Scientist: A phenylalanine stands out among the aliphatic side chains at this helical site on the pentacotripeptide-repeat region of a PRORP domain-containing protein from Phaseolus angularis.

The target is: MLRLFQWASTQPNYSAHPSIFHELLGQLGRVGSVDSMLSLLNQMHSSACPVDESTFLIFLETYANFELHAEINIVIHLMEHDFALKPRTRFYNVALNLLVKANKLKLVETLHSKIVTDGVTPDVSTFIILIRALCKAH

The starting minibinder is: MSLRKRLLIAAARELERAIKAVDPNDPEAVARIQRDLEDVQRSIEAFNEADEDDDDDDGLELEVLIEYLPDGGVRFRIRLRRRRRRR

Predicted complex (target, then binder):
Amino acid sequence: MLRLFQWASTQPNYSAHPSIFHELLGQLGRVGSVDSMLSLLNQMHSSACPVDESTFLIFLETYANFELHAEINIVIHLMEHDFALKPRTRFYNVALNLLVKANKLKLVETLHSKIVTDGVTPDVSTFIILIRALCKAH
Amino acid sequence: MSLRKRLLIAAARELERAIKAVDPNDPEAVARIQRDLEDVQRSIEAFNEADEDDDDDDGLELEVLIEYLPDGGVRFRIRLRRRRRRR
Repeated sequence: MLRLFQWASTQPNYSAHPSIFHELLGQLGRVGSVDSMLSLLNQMHSSACPVDESTFLIFLETYANFELHAEINIVIHLMEHDFALKPRTRFYNVALNLLVKANKLKLVETLHSKIVTDGVTPDVSTFIILIRALCKAH
Repeated sequence: MSLRKRLLIAAARELERAIKAVDPNDPEAVARIQRDLEDVQRSIEAFNEADEDDDDDDGLELEVLIEYLPDGGVRFRIRLRRRRRRR
């Protein structure tokens, strides 16, 4: 798939749909090939393919799956700095849930502070999810 | 006080603020929130029980107050209080 995509991207008037990029990113993420994922992300950007929050959710899941929880800040930095995307409620809900499930409570504290500092509008569901997960003692 | 307990208190206070923005004129949204808040209350009550049995018990428990307003709205409040003494 990657080779076929690389060939097609060299053709005149080629425009790849975001779902193809997301499928490729998902395949790379399952094997933890983060450097290849970053290269593909840059290819999406240079090809004027729309990059949105769903694109970065794939990176977030990859970092969590390979126990790179502290590096989730890299995903947030890429969104905000390189793509001018402010993380919103859905992204933060996924990130908080992943960190709580992994029992990374210090990282939960840090992320919660960022949510507050960034002035993200409070979402009732976000805090209900967080409270219920924190109450589960195991 | 443990990190988990500090985070729980912080999240509950954020929920208190967030619930104030809920539109009381959307009865389905209000009903969903009421059910969710009752679940939160039960979860916090279970947390208080487990926390009380901890050897590092600080003697404080979380009190949840859910208020149903005349306009159909709902409020959520969280407070710390001293546990009642065991005999």

Colleague: That is Phe127; residues numbered above 100 are the target's, the rest the binder's. All structures and binding outcomes here are computer predictions, not measurements.

Scientist: Asp36, on the binder's second helix, rests against Ile128. Does Asp36Gly improve, impair or maintain binding?

Colleague: It likely impairs it. Glycine hardly reaches Ile128, the pose shifts, and contacts with Asn103 and Leu105 go. Losing the side chain may remove a support.

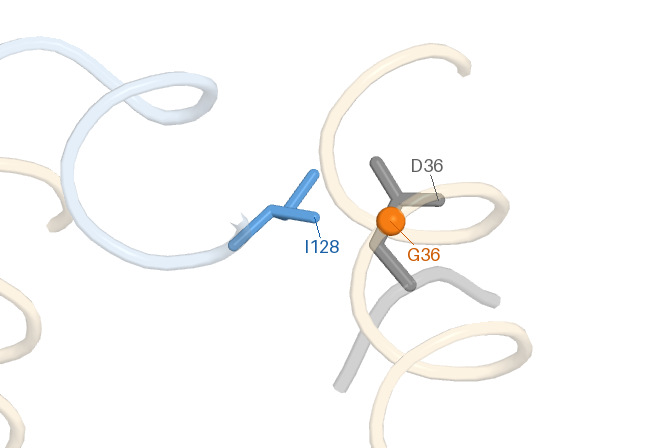
Asp36Gly beside Ile128, with the old side chain gray, the new orange and target residues blue. Dashes in these pictures mark polar contacts in a single prediction; a bond that most other predictions lack is treated as absent in the text.

Scientist: On the first helix, Leu3 touches Leu105 and Lys106, while Leu15 touches Val124, Phe127, Ile128 and Ile131. Does Leu3Tyr with Leu15Asp lose or gain affinity?

Colleague: It loses much predicted affinity, and no reliable pose emerges. Burying a charge among hydrophobic residues is a plausible cause, though neither edit is isolated.

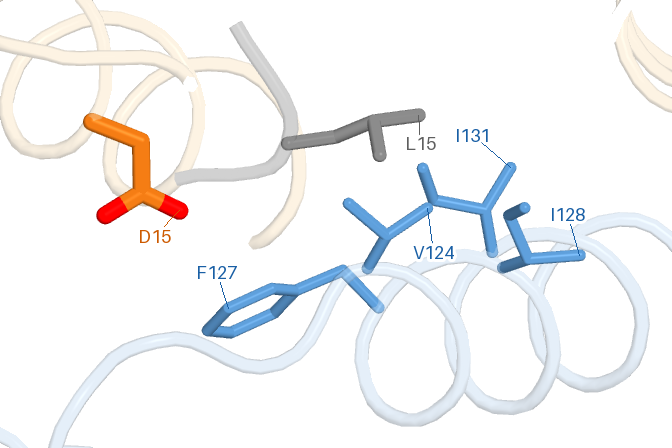
Leu15Asp overlaid on the earlier pose, with Val124, Phe127, Ile128 and Ile131.

Scientist: Neighboring Glu14 lies against His112 and Phe127. Is Glu14Ala with Leu15Phe an upgrade or a downgrade?

Colleague: A sideways move in the predictions. Ala14 meets Pro122 and Phe15 keeps only Phe127, while new contacts elsewhere with Glu109 and Ala133 may compensate.

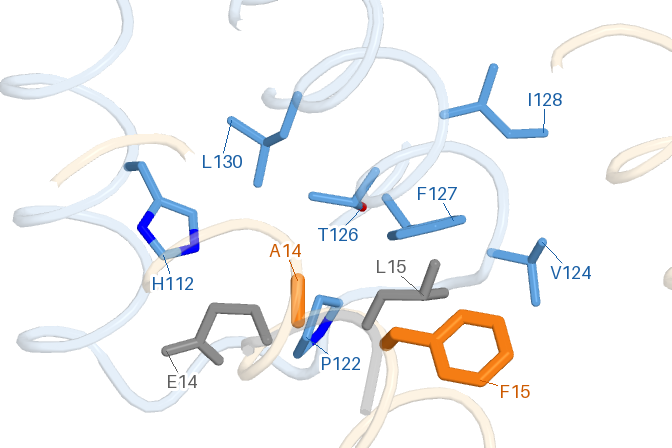
Glu14Ala and Leu15Phe near His112, Pro122, Val124 and Phe127.

Scientist: Ala11, on the first helix, touches Leu130. Would Ala11Leu make binding worse or better?

Colleague: Far better, as modelled, and this becomes the baseline. Leucine reaches Leu130, Ile131 and Leu134, probably filling hydrophobic space that alanine leaves empty. Asp36 gains a salt bridge to Arg132, while Leu3 loses its contacts.

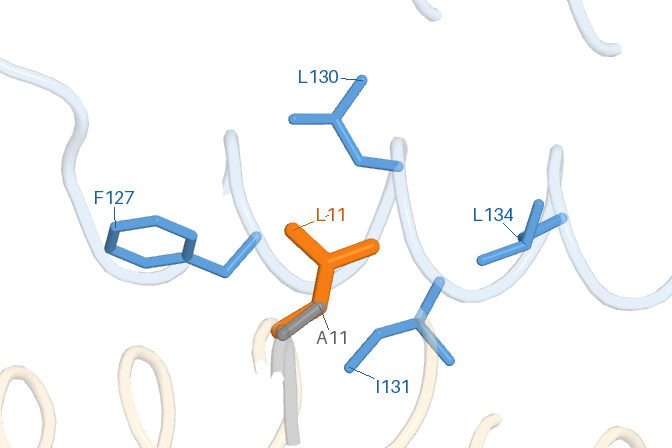
Ala11Leu with Phe127, Leu130, Ile131 and Leu134, the old binder overlaid on the new pose.

Scientist: Glu14 now touches just Phe127. Does Glu14Arg damage the interface?

Colleague: No, binding likely holds, although the Asp36 and Asp39 salt bridges to Arg132 disappear. Arginine also lies against Phe127, suggesting charge matters little here. The baseline keeps glutamate.

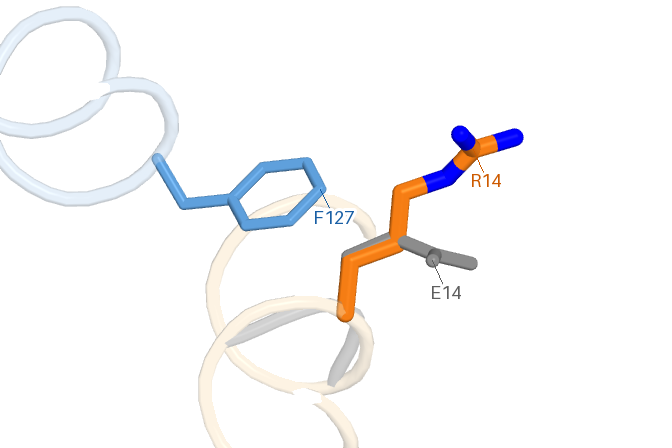
Glu14Arg beside Phe127.

Scientist: Asp36 contacts both Ile128 and Arg132 in the baseline. What is your estimate for Asp36Thr?

Colleague: It likely impairs binding. Threonine keeps Ile128 but loses the salt bridge, and Ile33 leaves Val124. The previous variant tolerates losing that bridge, so the contacts don't fully explain this.

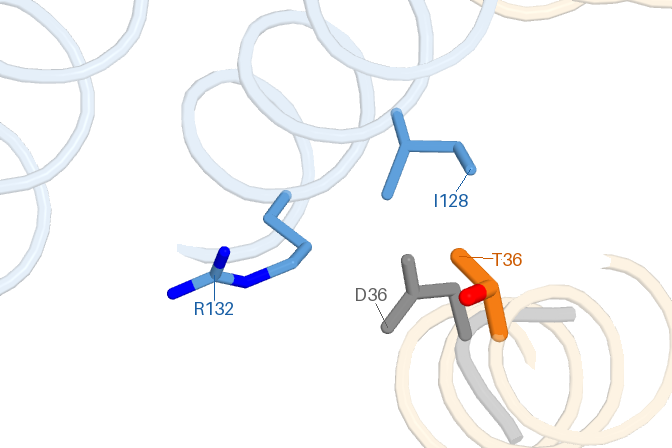
Asp36Thr with Ile128 and Arg132.

Scientist: Ser43, on the second helix, touches Cys135. Does Ser43Glu lose or gain affinity?

Colleague: Neither, by prediction. Glutamate forms a salt bridge with Arg132, but it and Leu8 both lose Cys135, perhaps an even trade.

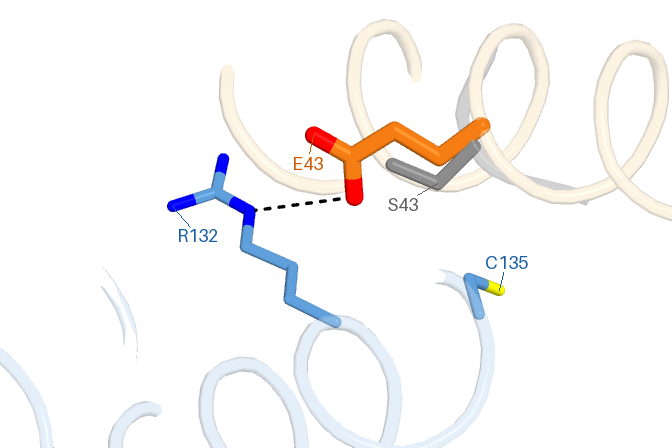
Ser43Glu with Arg132 and Cys135.

Scientist: Next door, Ile44 sits against Ile131. Is Ile44Met an upgrade or a downgrade?

Colleague: Neither, as computed. Methionine only grazes Ile131 and Cys135, and Arg4 loses its hydrogen bond to Leu134's backbone. Close packing here seems dispensable.

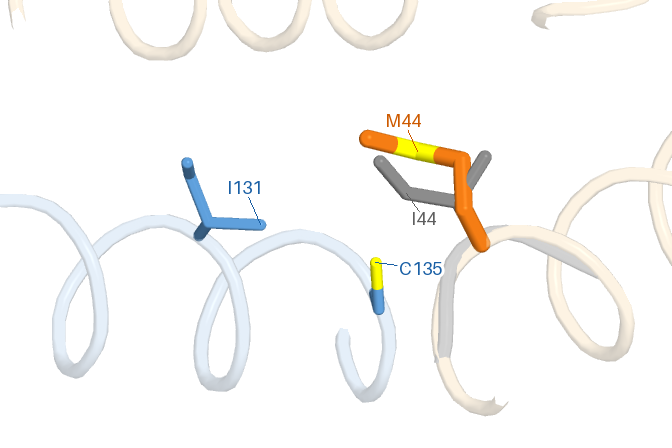
Ile44Met with Ile131 and Cys135.

Scientist: Leu11 contacts Leu130, Ile131 and Leu134. Would Leu11Lys be worse or better?

Colleague: Far worse in the predictions, with no dependable pose. Lysine has the length, but probably pays heavily for burying its charge in this nonpolar patch.

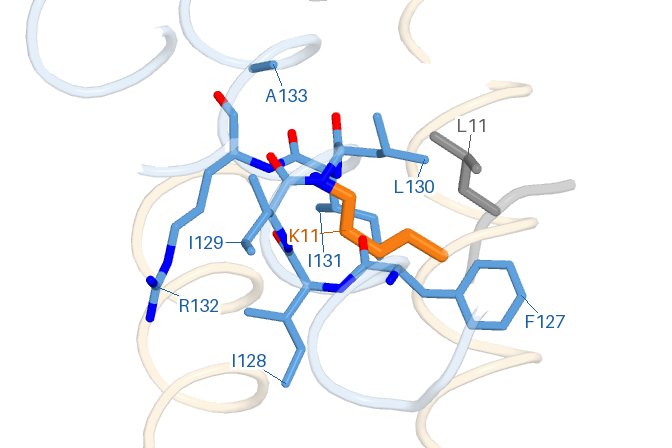
Leu11Lys overlaid on the earlier pose, near Phe127, Leu130 and Ile131.

Scientist: Leu15 still has its four hydrophobic partners, and Asp36 has Ile128 and Arg132. Does Leu15Ile with Asp36Gln damage the interface?

Colleague: Yes, binding likely suffers badly, and the placement becomes uncertain. Isoleucine's branching near the backbone may fit poorly, but the other replacements of Asp36 also fare worse, so either edit could be responsible.

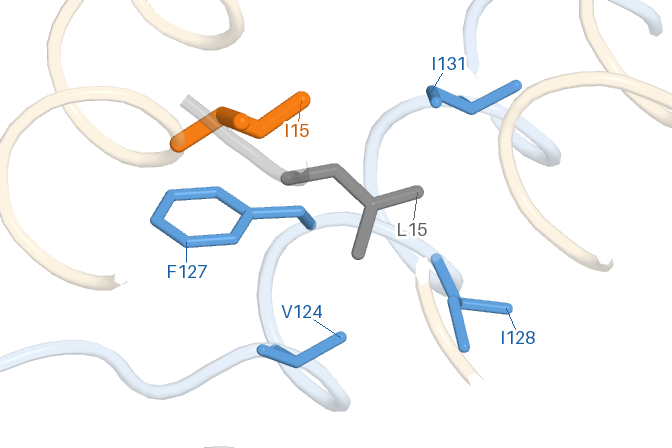
Leu15Ile with Val124, Phe127, Ile128 and Ile131.

Scientist: Leu8, on the first helix, touches Ile131, Leu134 and Cys135. Does Leu8Val improve, impair or maintain binding?

Colleague: It likely maintains it. The shorter valine keeps only Leu134, and Asp36 loses its salt bridge, so leucine's extra reach appears unnecessary. The baseline stands.

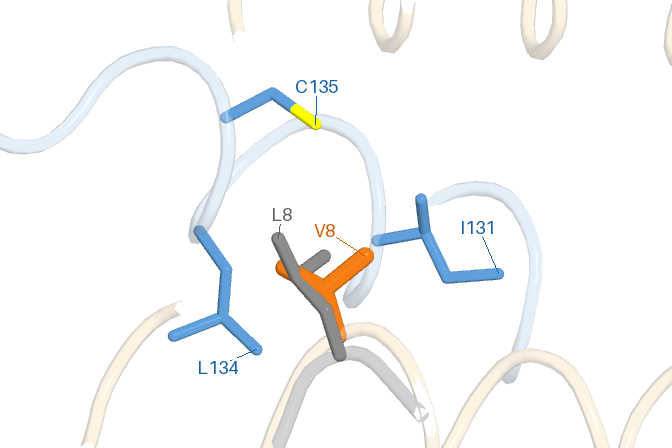
Leu8Val with Ile131, Leu134 and Cys135.

Scientist: Arg4, early in the first helix, hydrogen-bonds to the backbone of Leu134 and Ala137. Phe47, on the second, touches Cys135. Does Arg4Phe with Phe47Met lose or gain affinity?

Colleague: The predicted loss is large, with no trustworthy pose. Phenylalanine cannot donate arginine's side-chain hydrogen bonds, which may matter, but removing the ring at position 47 could too.

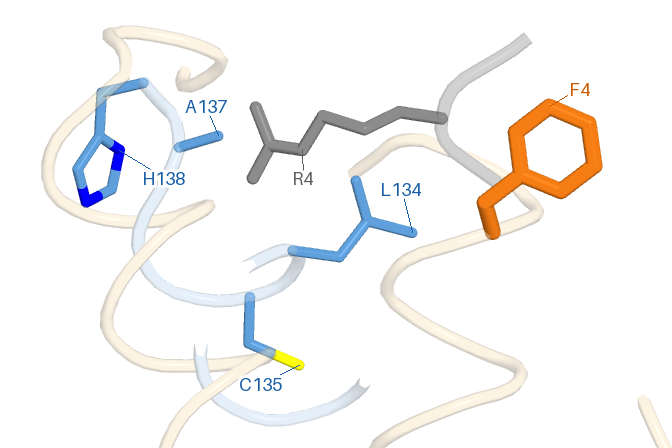
Arg4Phe overlaid on the earlier pose, with Leu134, Cys135, Ala137 and His138.

Scientist: Ala18, on the first helix, touches Val124 and Phe127, and Leu8 retains its three partners. Is Leu8Tyr with Ala18Val an upgrade or a downgrade?

Colleague: A large predicted downgrade. Tyr8 keeps only Leu134 and Val18 only Phe127. The pose shifts, taking Leu15 off Ile128 and Ile131. Added bulk at either position may displace the helix.

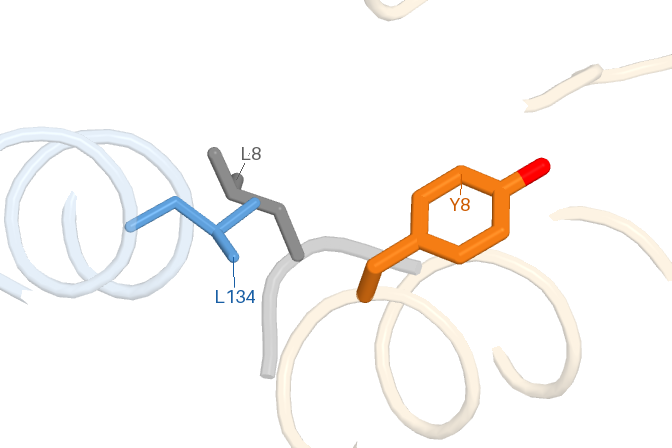
Leu8Tyr beside Leu134, the old binder overlaid on the new pose.

Scientist: Would Leu15Tyr alone, replacing the leucine against Val124, Phe127, Ile128 and Ile131, be worse or better?

Colleague: Far worse, as modelled. Tyrosine keeps all but Ile131, and Arg4 loses its bond to Leu134. The hydroxyl may suit this greasy surface poorly. Phenylalanine is tolerated alongside Glu14Ala, in the earlier baseline, so size alone is a doubtful explanation.

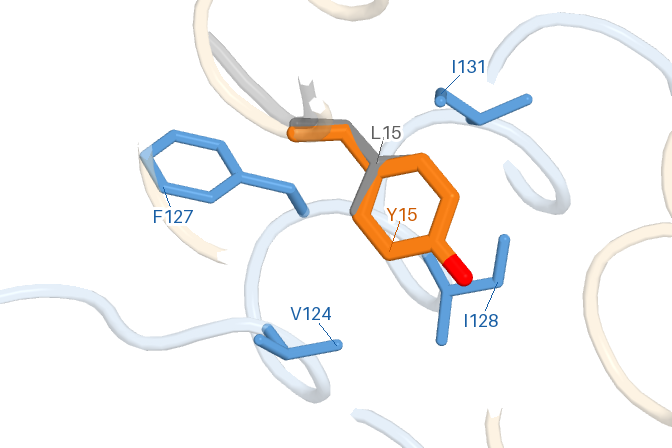
Leu15Tyr with Val124, Phe127, Ile128 and Ile131.

Scientist: Does Arg4Gly with Leu15Met, changing that backbone-binding arginine and the same leucine, damage the interface?

Colleague: Yes, binding likely suffers. Methionine keeps all four partners, while glycine makes no lasting contact. That points to the missing arginine without proving it, and new His138 contacts apparently cannot compensate.

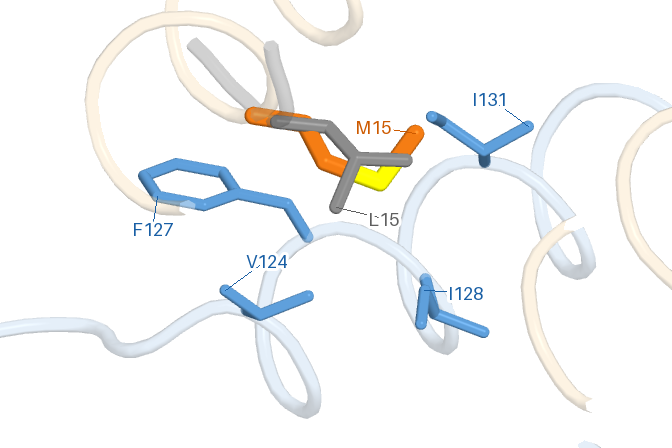
Leu15Met with Val124, Phe127, Ile128 and Ile131.

Scientist: Leu7, on the first helix, just brushes Leu134, while Leu8 touches Ile131, Leu134 and Cys135. What is your estimate for Leu7Arg with Leu8Ile?

Colleague: It likely improves binding and becomes the baseline. Arg7 forms a salt bridge with Glu109 and lies along Leu134, while Ile8 keeps only Leu134. Leu11 gains Phe127, though Leu15 loses Ile131 and Asp36 its bridge. The new charge pair plausibly helps, but neither edit appears alone.

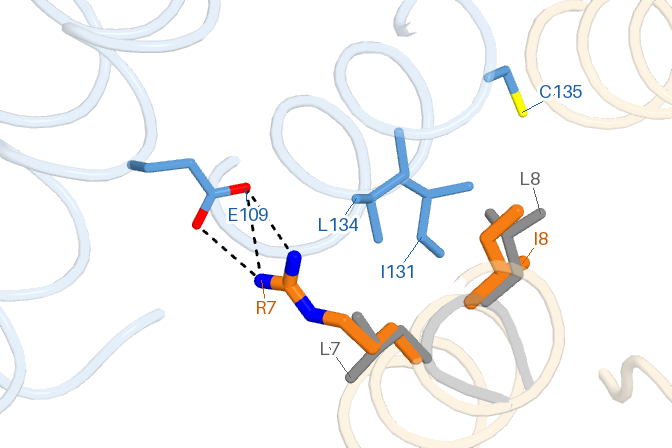
Leu7Arg and Leu8Ile with Glu109, Ile131, Leu134 and Cys135.

Scientist: Which design is best overall?

Colleague: That one, carrying Ala11Leu, Leu7Arg and Leu8Ile. Its interface is confidently modelled, and its predicted binding is far better than the start's.

Its sequence is: MSLRKRRIIALARELERAIKAVDPNDPEAVARIQRDLEDVQRSIEAFNEADEDDDDDDGLELEVLIEYLPDGGVRFRIRLRRRRRRR

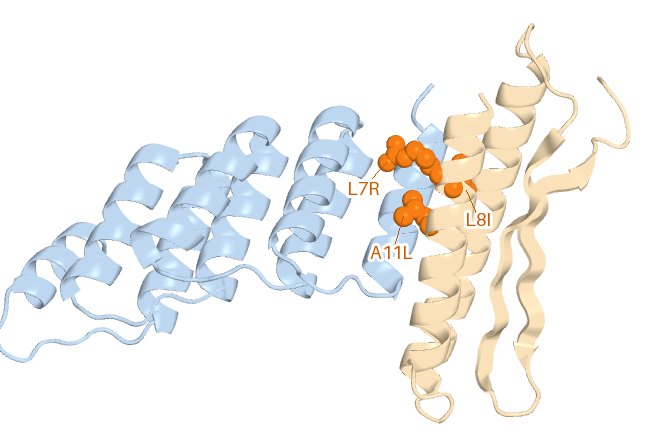
The final complex, target pale blue and binder pale orange, with side chains that differ from the start as orange spheres.

Scientist: What does this target want from a binder?

Colleague: The predictions favor a hydrophobic face on the first helix, with Leu11 against Phe127, Leu130, Ile131 and Leu134, and Leu15 against Val124, Phe127 and Ile128. The best design flanks these with an aliphatic residue at 8 and alanine at 18. Its Arg4 bonds to the target's backbone and Arg7 pairs with Glu109, though neither is assessed alone.

The second helix rests on Ile128 and Cys135, and prefers aspartate at 36 to glycine or threonine. Positions 14, 43 and 44 tolerate the replacements tried. The predictions argue against lysine at 11 and tyrosine at 15 and, less certainly, against charge or isoleucine at 15, extra bulk at 8 or 18, and giving up Arg4.